The target is a (2Fe-2S)-binding protein from Burkholderiales. The site considered here combines an N-terminal loop and neighbouring strands with an acidic stretch that leads into a short helix. A 94-residue minibinder meets this surface with its first two helices.

Target sequence: MTSHNTFSIFTVHVQPADLQYDVEGDLTLLEAADMSRIELPSSCRNGTCRTCICRLVSGEVDYTVEWPGLSAEEKAEGYVLPCVARPRSNVVIEQPEARAT

Starting binder sequence: SPYQLLRAQRKEAANYFKRALQDPKFSPEQKEIIAKLFRELMYFMYDNWKKFKKEMEKNRGNPKKQKEVAQFYYGKMNKGFQKSKKIIEELAKQ

A model of the two together, with the target as the first chain:
Amino acid sequence: MTSHNTFSIFTVHVQPADLQYDVEGDLTLLEAADMSRIELPSSCRNGTCRTCICRLVSGEVDYTVEWPGLSAEEKAEGYVLPCVARPRSNVVIEQPEARAT
Amino acid sequence: SPYQLLRAQRKEAANYFKRALQDPKFSPEQKEIIAKLFRELMYFMYDNWKKFKKEMEKNRGNPKKQKEVAQFYYGKMNKGFQKSKKIIEELAKQ
């Protein structure tokens, strides 16, 4: 994992609910959503069960684990696992189950 | 609200580190140290955020106790932030 991008603060826009939150440091999309009182689907939180899977509409992420539970085809089609994904840019994700708590 | 107070504290800390990482007075090696401190502080704040939420739920309906919980976790997170700032201030003297 690279450390020279950990200083950035990225915004996450969540569709269709039109929610927005910031990700600071090396927190994952899921961890930062929790801190911003935005509920995203989760179960295992280690990248294996795929409960958190959603579409990355724009932006880039990297992963806290070496083998996230996504095929190469799924990554190419724009799927992401927020429980183990960290943003490398501002991102837009599509997650119909997201809600403010 | 207590949730907004702790979120604002997190944002203040993040902005401090963002400015430090962009400050040309720090060498690339020092910026790696600052980046590590930032990551560690954010994980510390997230761990305490989880405990804060649990205690707020436990004390639902008790606003006096909820205020005490918020003050405790605000203080704890602030102490972590201040310790990180002191380390960065010491780096600036090198």
């Amino acid at each position: 994992m690279t450390s020279h991008n950990t200083f950035s603060i990225f915004t996450v826009h969540v569709q269709p609910a039109d929610l927005q939150y910031d990700v600071e440091g090396d927190l994952t999309l899921l961890e930062a959503a929790d801190m911003s009182r935005i509920e995203l689907p989760s179960s295992c939180r280690n990248g294996t069960c795929r409960t958190c899977i959603c579409r990355l509409v724009s932006g880039e992420v990297d992963y806290t684990v070496e083998w996230p539970g996504l095929s190469a085809e799924e990554k190419a089609e724009g799927y992401v696992l927020p429980c183990v994904a960290r943003p490398r840019s501002n991102v837009v994700i599509e997650q119909p189950e997201a809600r403010a708590t | 609200s207590p949730y907004q107070l702790l979120r604002a504290q997190r944002k203040e800390a993040a902005n401090y580190f963002k400015r430090a990482l962009q400050d040309p007075k720090f060498s690339p090696e020092q910026k790696e140290i600052i980046a590590k401190l930032f990551r560690e502080l954010m994980y510390f704040m997230y761990d305490n955020w989880k405990k804060f939420k649990k205690e707020m739920e436990k004390n639902r309906g008790n606003p006096k106790k909820q205020k005490e919980v918020a003050q405790f976790y605000y203080g704890k997170m602030n102490k972590g932030f201040q310790k990180s700032k002191k380390i960065i201030e010491e780096l600036a003297k090198q």

In the starting complex, binder helix 1 reaches from target Arg37, past Glu24, to Phe7. Binder helix 2 runs back along target Gly25, Asp26 and Leu27 to the helix carrying Glu31, Asp34 and Met35. All structures and effects on binding are computed predictions, not measurements. Each trial is compared with the parent sequence, meaning the best design up to that point.

## Trial 1: Lys11→Tyr

Lys11→Tyr, in binder helix 1, leaves predicted affinity about the same. The lysine forms a salt bridge with target Asp22, whereas the tyrosine only grazes Asp22, Glu24 and Ser36. That salt bridge therefore seems to contribute little, and the starting design remains the parent sequence.

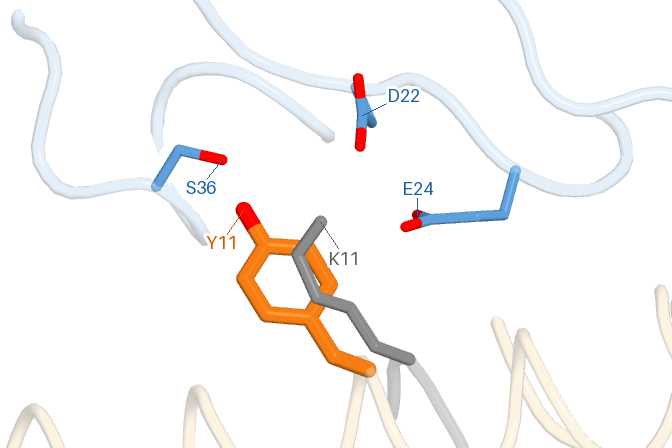
Binder Lys11→Tyr beside target Asp22, Glu24 and Ser36, with the old side chain in gray, the new one in orange and target residues in blue. Only one of the repeated predictions is pictured each time, with dashes for its possible hydrogen bonds; a bond that most other predictions lack is treated as absent in the text.

## Trial 2: Tyr43→Arg

With Tyr43→Arg in binder helix 2, predicted affinity increases greatly. The tyrosine rests against target Asp26 and Leu27 and hydrogen-bonds to the Asp26 backbone. Arginine instead forms salt bridges with both Asp26 and Glu31, and a positive group between two carboxylates probably suits this acidic patch better than a neutral ring. The replacement is carried forward.

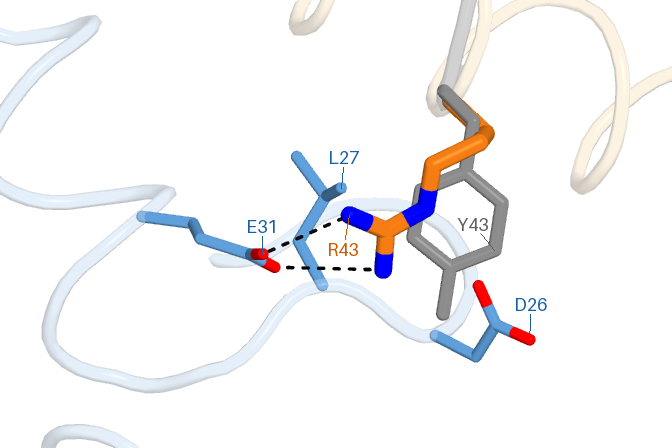
Binder Tyr43→Arg with target Asp26, Leu27 and Glu31.

## Trial 3: Tyr46→Asn

Predicted affinity decreases sharply with Tyr46→Asn, one turn further along binder helix 2. The tyrosine lies across target Leu27, Glu31, Asp34 and Met35, but asparagine reaches only the first two, adding a hydrogen bond to Glu31. Binder Trp49 also loses contact with target Met35. New salt bridges from binder Lys18 and Lys50 apparently cannot make up for the reduced packing, and Tyr46 stays.

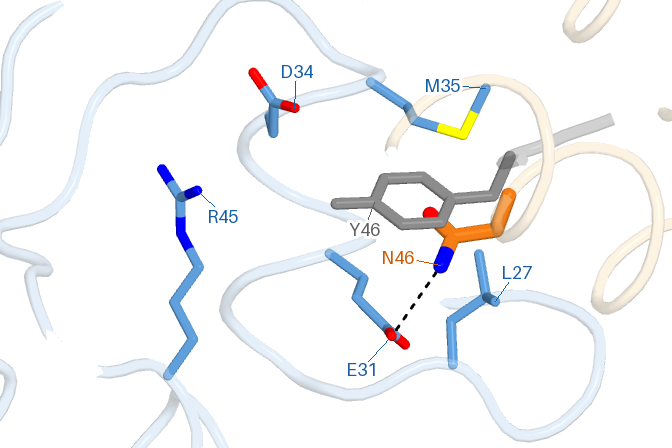
Binder Tyr46→Asn with target Leu27, Glu31, Asp34, Met35 and Arg45.

## Trial 4: Phe38→Asn

The replacement Phe38→Asn in binder helix 2 causes a large decrease in predicted affinity. Phenylalanine sits against target Ile9, Glu24 and Gly25, while the smaller, polar asparagine makes only glancing contact with Ser8 and Gly25. A glycine leaves the backbone accessible to a flat ring, and losing this nonpolar cover is the likely cost. The parent sequence keeps Phe38.

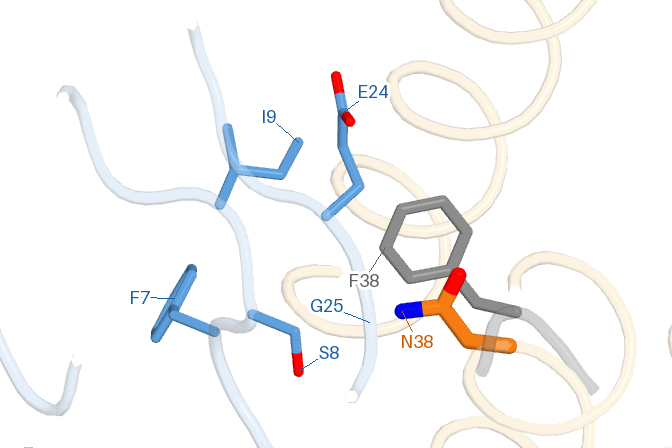
Binder Phe38→Asn with target Phe7, Ser8, Ile9, Glu24 and Gly25.

## Trial 5: Arg39→Leu

At the next binder position, Arg39→Leu decreases predicted affinity steeply. Arginine hydrogen-bonds to target Asn5 and lies along Gly25 and Asp26. Leucine touches Thr6 and Gly25 but gives up both the hydrogen bond and the Asp26 contact. It also removes a positive charge beside an acidic residue, although this trial alone cannot separate these effects. Arg39 is retained.

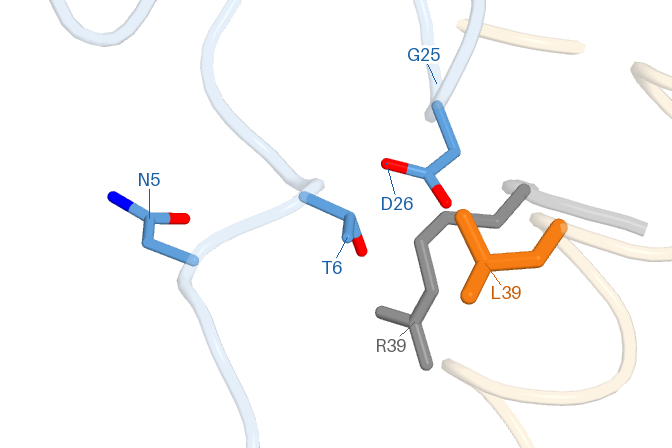
Binder Arg39→Leu with target Asn5, Thr6, Gly25 and Asp26.

## Trial 6: Met45→Leu

Predicted affinity is essentially unchanged by Met45→Leu in binder helix 2. Both side chains merely brush target Met35, so exchanging one hydrophobic residue for another alters little at the interface. The replacement is not adopted.

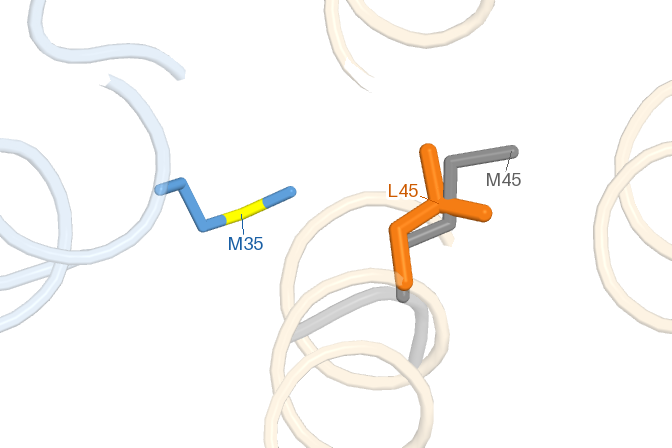
Binder Met45→Leu near target Met35.

## Trial 7: Trp49→Tyr

Trp49→Tyr, in binder helix 2, increases predicted affinity. Tryptophan contacts target Asp34, Met35 and Arg37 and donates a hydrogen bond to Asp34. Tyrosine still rests on Asp34 and Met35, but bonds to the Asp34 backbone and no longer reaches Arg37. Elsewhere, binder Ala14 loses contact with target Glu24. The smaller ring may fit the end of the target helix more comfortably, though the contacts do not clearly explain the gain. Tyr49 enters the parent sequence.

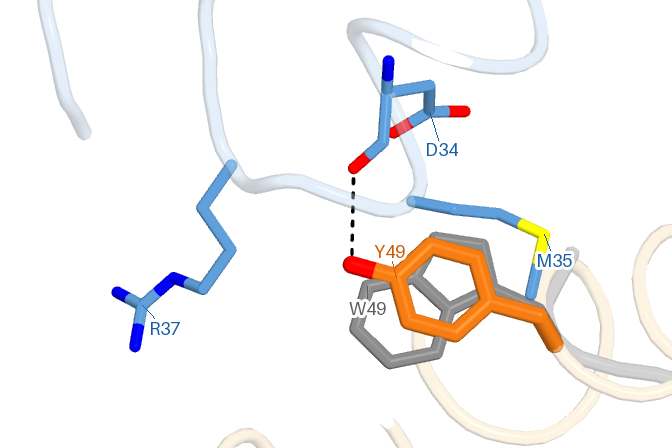
Binder Trp49→Tyr with target Asp34, Met35 and Arg37.

## Trial 8: Phe17→Arg

Phe17→Arg in binder helix 1 brings a large decrease in predicted affinity. Neither residue makes much direct contact: phenylalanine skims target Phe7, and arginine skims Ser8, Ile9 and Glu24. However, binder Phe38 loses its packing against target Ile9 and Glu24, and binder Arg10 loses its hydrogen bond to target Ser36. The effect is thus plausibly indirect, with a charged side chain unsettling its neighbours. Phe17 is kept.

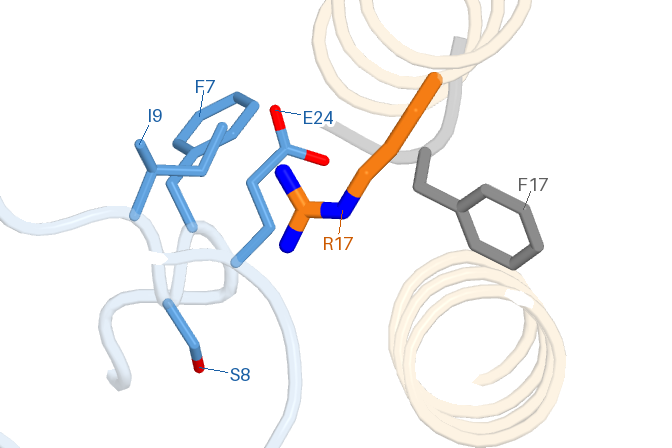
Binder Phe17→Arg with target Phe7, Ser8, Ile9 and Glu24.

## Trial 9: Tyr46→Ile

When binder helix 2 carries Tyr46→Ile, predicted affinity decreases strongly. In this parent sequence the tyrosine hydrogen-bonds to target Asp34 and Arg45. Isoleucine preserves the packing against Leu27, Glu31 and Met35, but loses both bonds and its contact with Asp34. Since neither asparagine nor isoleucine reaches Asp34, the position appears to need the length of tyrosine, and perhaps its hydroxyl, beyond simple polarity or hydrophobicity. Tyr46 remains.

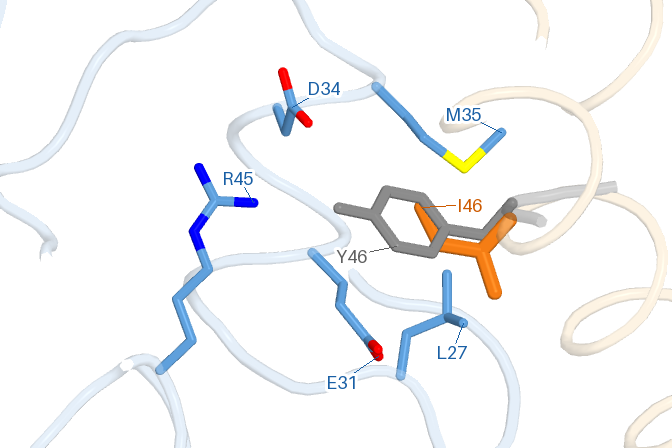
Binder Tyr46→Ile with target Leu27, Glu31, Asp34, Met35 and Arg45.

## Trial 10: Leu21→Met

Predicted affinity increases with Leu21→Met in binder helix 1. Both residues lie against target Phe7, but with methionine present, binder Phe17 and Ala35 also close on that ring, and binder Lys18 meets target Ile9. The flexible, unbranched side chain may let both helices settle around this hydrophobic patch. Met21 is carried forward.

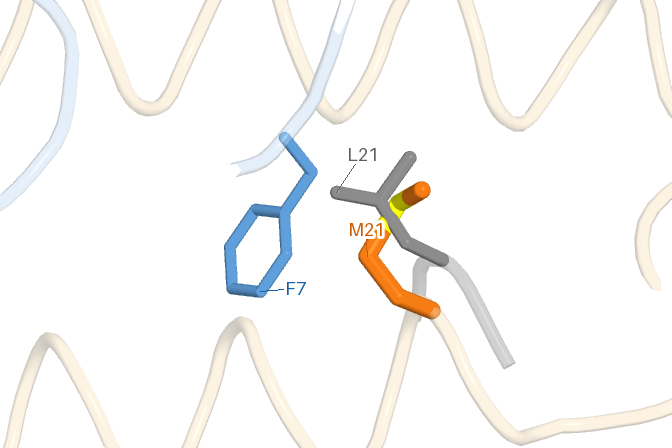
Binder Leu21→Met beside target Phe7.

## Trial 11: Arg39→Lys

Arg39→Lys in binder helix 2 makes no appreciable difference to predicted affinity. The arginine here hydrogen-bonds to the backbone of target His4 and Thr6. Lysine lacks those bonds but maintains contact with Gly25 and Asp26. Taken with the leucine variant, this suggests that a long, positive side chain near Asp26 matters more than bonding to the N-terminal loop. The parent sequence retains arginine.

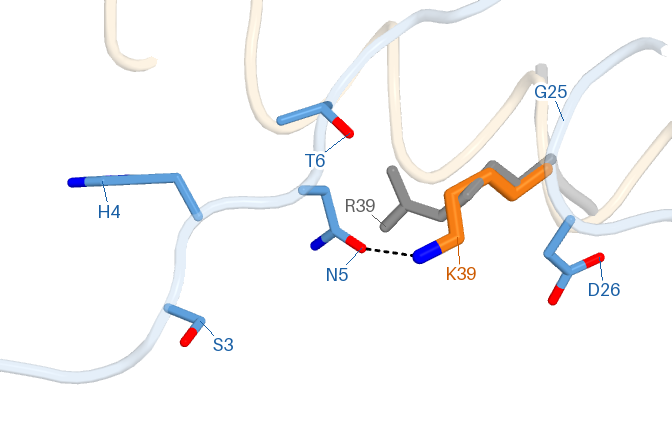
Binder Arg39→Lys with target Ser3, His4, Asn5, Thr6, Gly25 and Asp26.

## Trial 12: Tyr49→Arg

With Tyr49→Arg in binder helix 2, predicted affinity decreases. Arginine preserves the hydrogen bond to the target Asp34 backbone and the contact with Met35, but no longer packs against Asp34, and neither does binder Tyr46. Its charge also comes close to target Arg37. Repulsion and poorer packing may both contribute at this edge of an otherwise acidic site. Tyr49 stays.

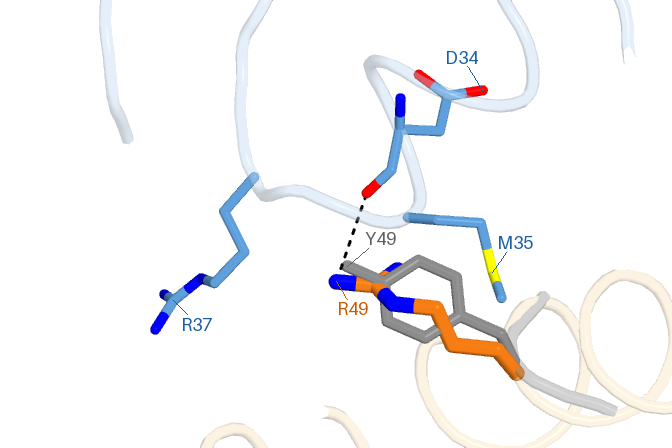
Binder Tyr49→Arg with target Asp34, Met35 and Arg37.

## Trial 13: Arg10→Phe

Arg10→Phe, in binder helix 1, greatly decreases predicted affinity. The arginine forms a salt bridge with target Glu24 and hydrogen bonds to Ser36 and the backbones of Asp22 and Met35, linking the strand and helix of the site. Phenylalanine can supply none of these and keeps only a contact with Met35. Loss of this polar network is the probable cause, and Arg10 is retained.

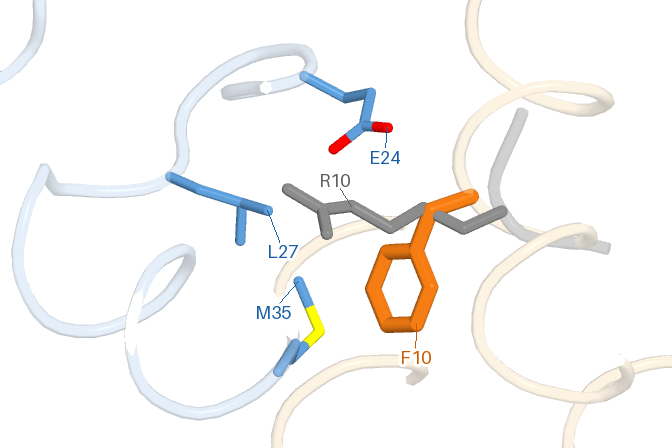
Binder Arg10→Phe with target Glu24, Leu27 and Met35, the old binder superimposed on the new pose.

## Trial 14: Pro28→Lys

After Pro28→Lys in binder helix 2, predicted affinity holds roughly steady. Neither residue makes a persistent contact with the target, so the added charge has no evident partner there. The parent sequence is unchanged.

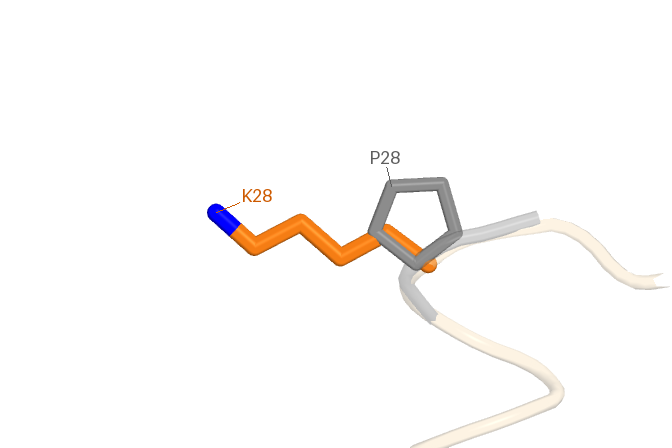
Binder Pro28→Lys, with no target residue near enough to be drawn.

## Trial 15: Tyr49→Ser

The replacement Tyr49→Ser in binder helix 2 decreases predicted affinity. Serine has a hydroxyl but seems too short to use it here, losing the bond to the target Asp34 backbone and scarcely reaching Met35. Binder Arg10 also loses its bonds to the target backbone, and binder Met42 parts from target Leu27. The ring may therefore help to brace nearby contacts, and Tyr49 is kept.

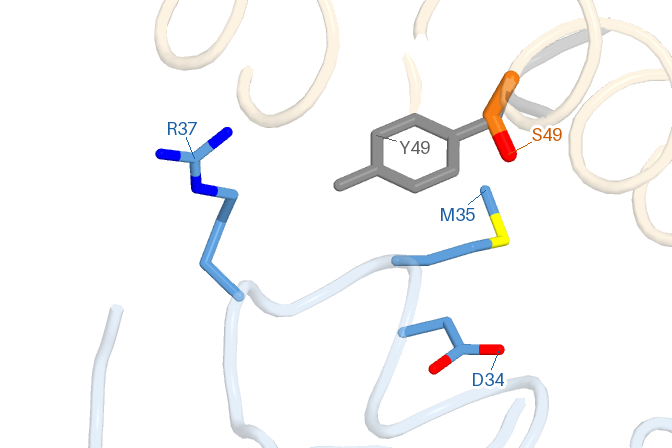
Binder Tyr49→Ser with target Asp34, Met35 and Arg37.

## Trial 16: Lys51→Glu

Lys51→Glu, a charge reversal in binder helix 2, leaves predicted affinity much as it was. Neither side chain engages the target consistently, which probably explains why a negative charge is tolerated despite the acidic site. The replacement is not carried forward.

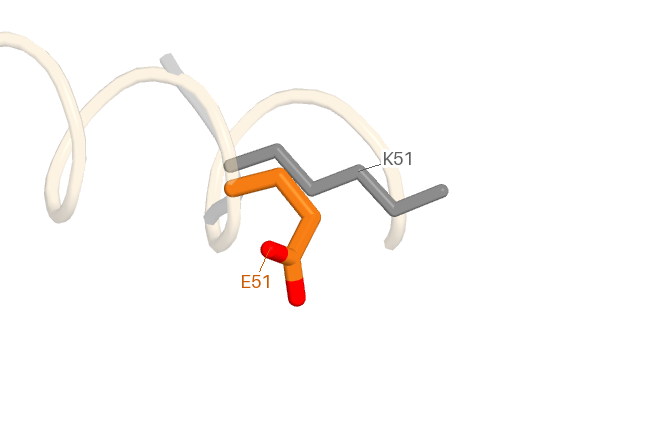
Binder Lys51→Glu, with no target residue within drawing range.

## The final design and the preferences of the site

The best design of the series carries Leu21→Met/Tyr43→Arg/Trp49→Tyr. Its predicted affinity is far higher than that of the starting design, and its interface is modelled with confidence.

Final binder sequence: SPYQLLRAQRKEAANYFKRAMQDPKFSPEQKEIIAKLFRELMRFMYDNYKKFKKEMEKNRGNPKKQKEVAQFYYGKMNKGFQKSKKIIEELAKQ

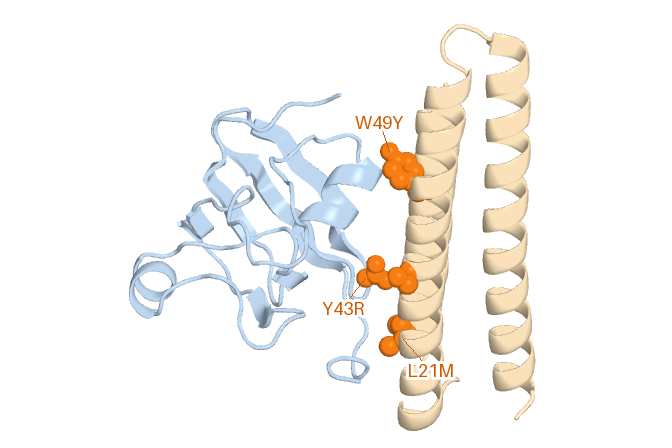
The whole final complex, with the target in pale blue, the binder in pale orange and side chains that differ from the start as orange spheres.

At the acidic centre of the site, the predictions favour long, positive binder side chains: Arg10 against target Glu24, Arg43 between target Asp26 and Glu31, and arginine or lysine at position 39. Over target Phe7, Ile9 and Gly25, they favour a nonpolar cluster of binder Phe17, Met21 and Phe38. Along target Asp34 and Met35, they favour tyrosines at binder positions 46 and 49, each combining ring packing with hydrogen bonding.

The changes to avoid in the binder, according to these predictions, are smaller non-aromatic residues at positions 38, 46 and 49, hydrophobic replacements for Arg10 or Arg39, and arginine at position 17 or 49. The replacements tried at binder positions 11, 28, 45 and 51 matter little. Positive charge is expected to help where it meets the central carboxylates of the target, with aromatic and nonpolar packing preserved on either side.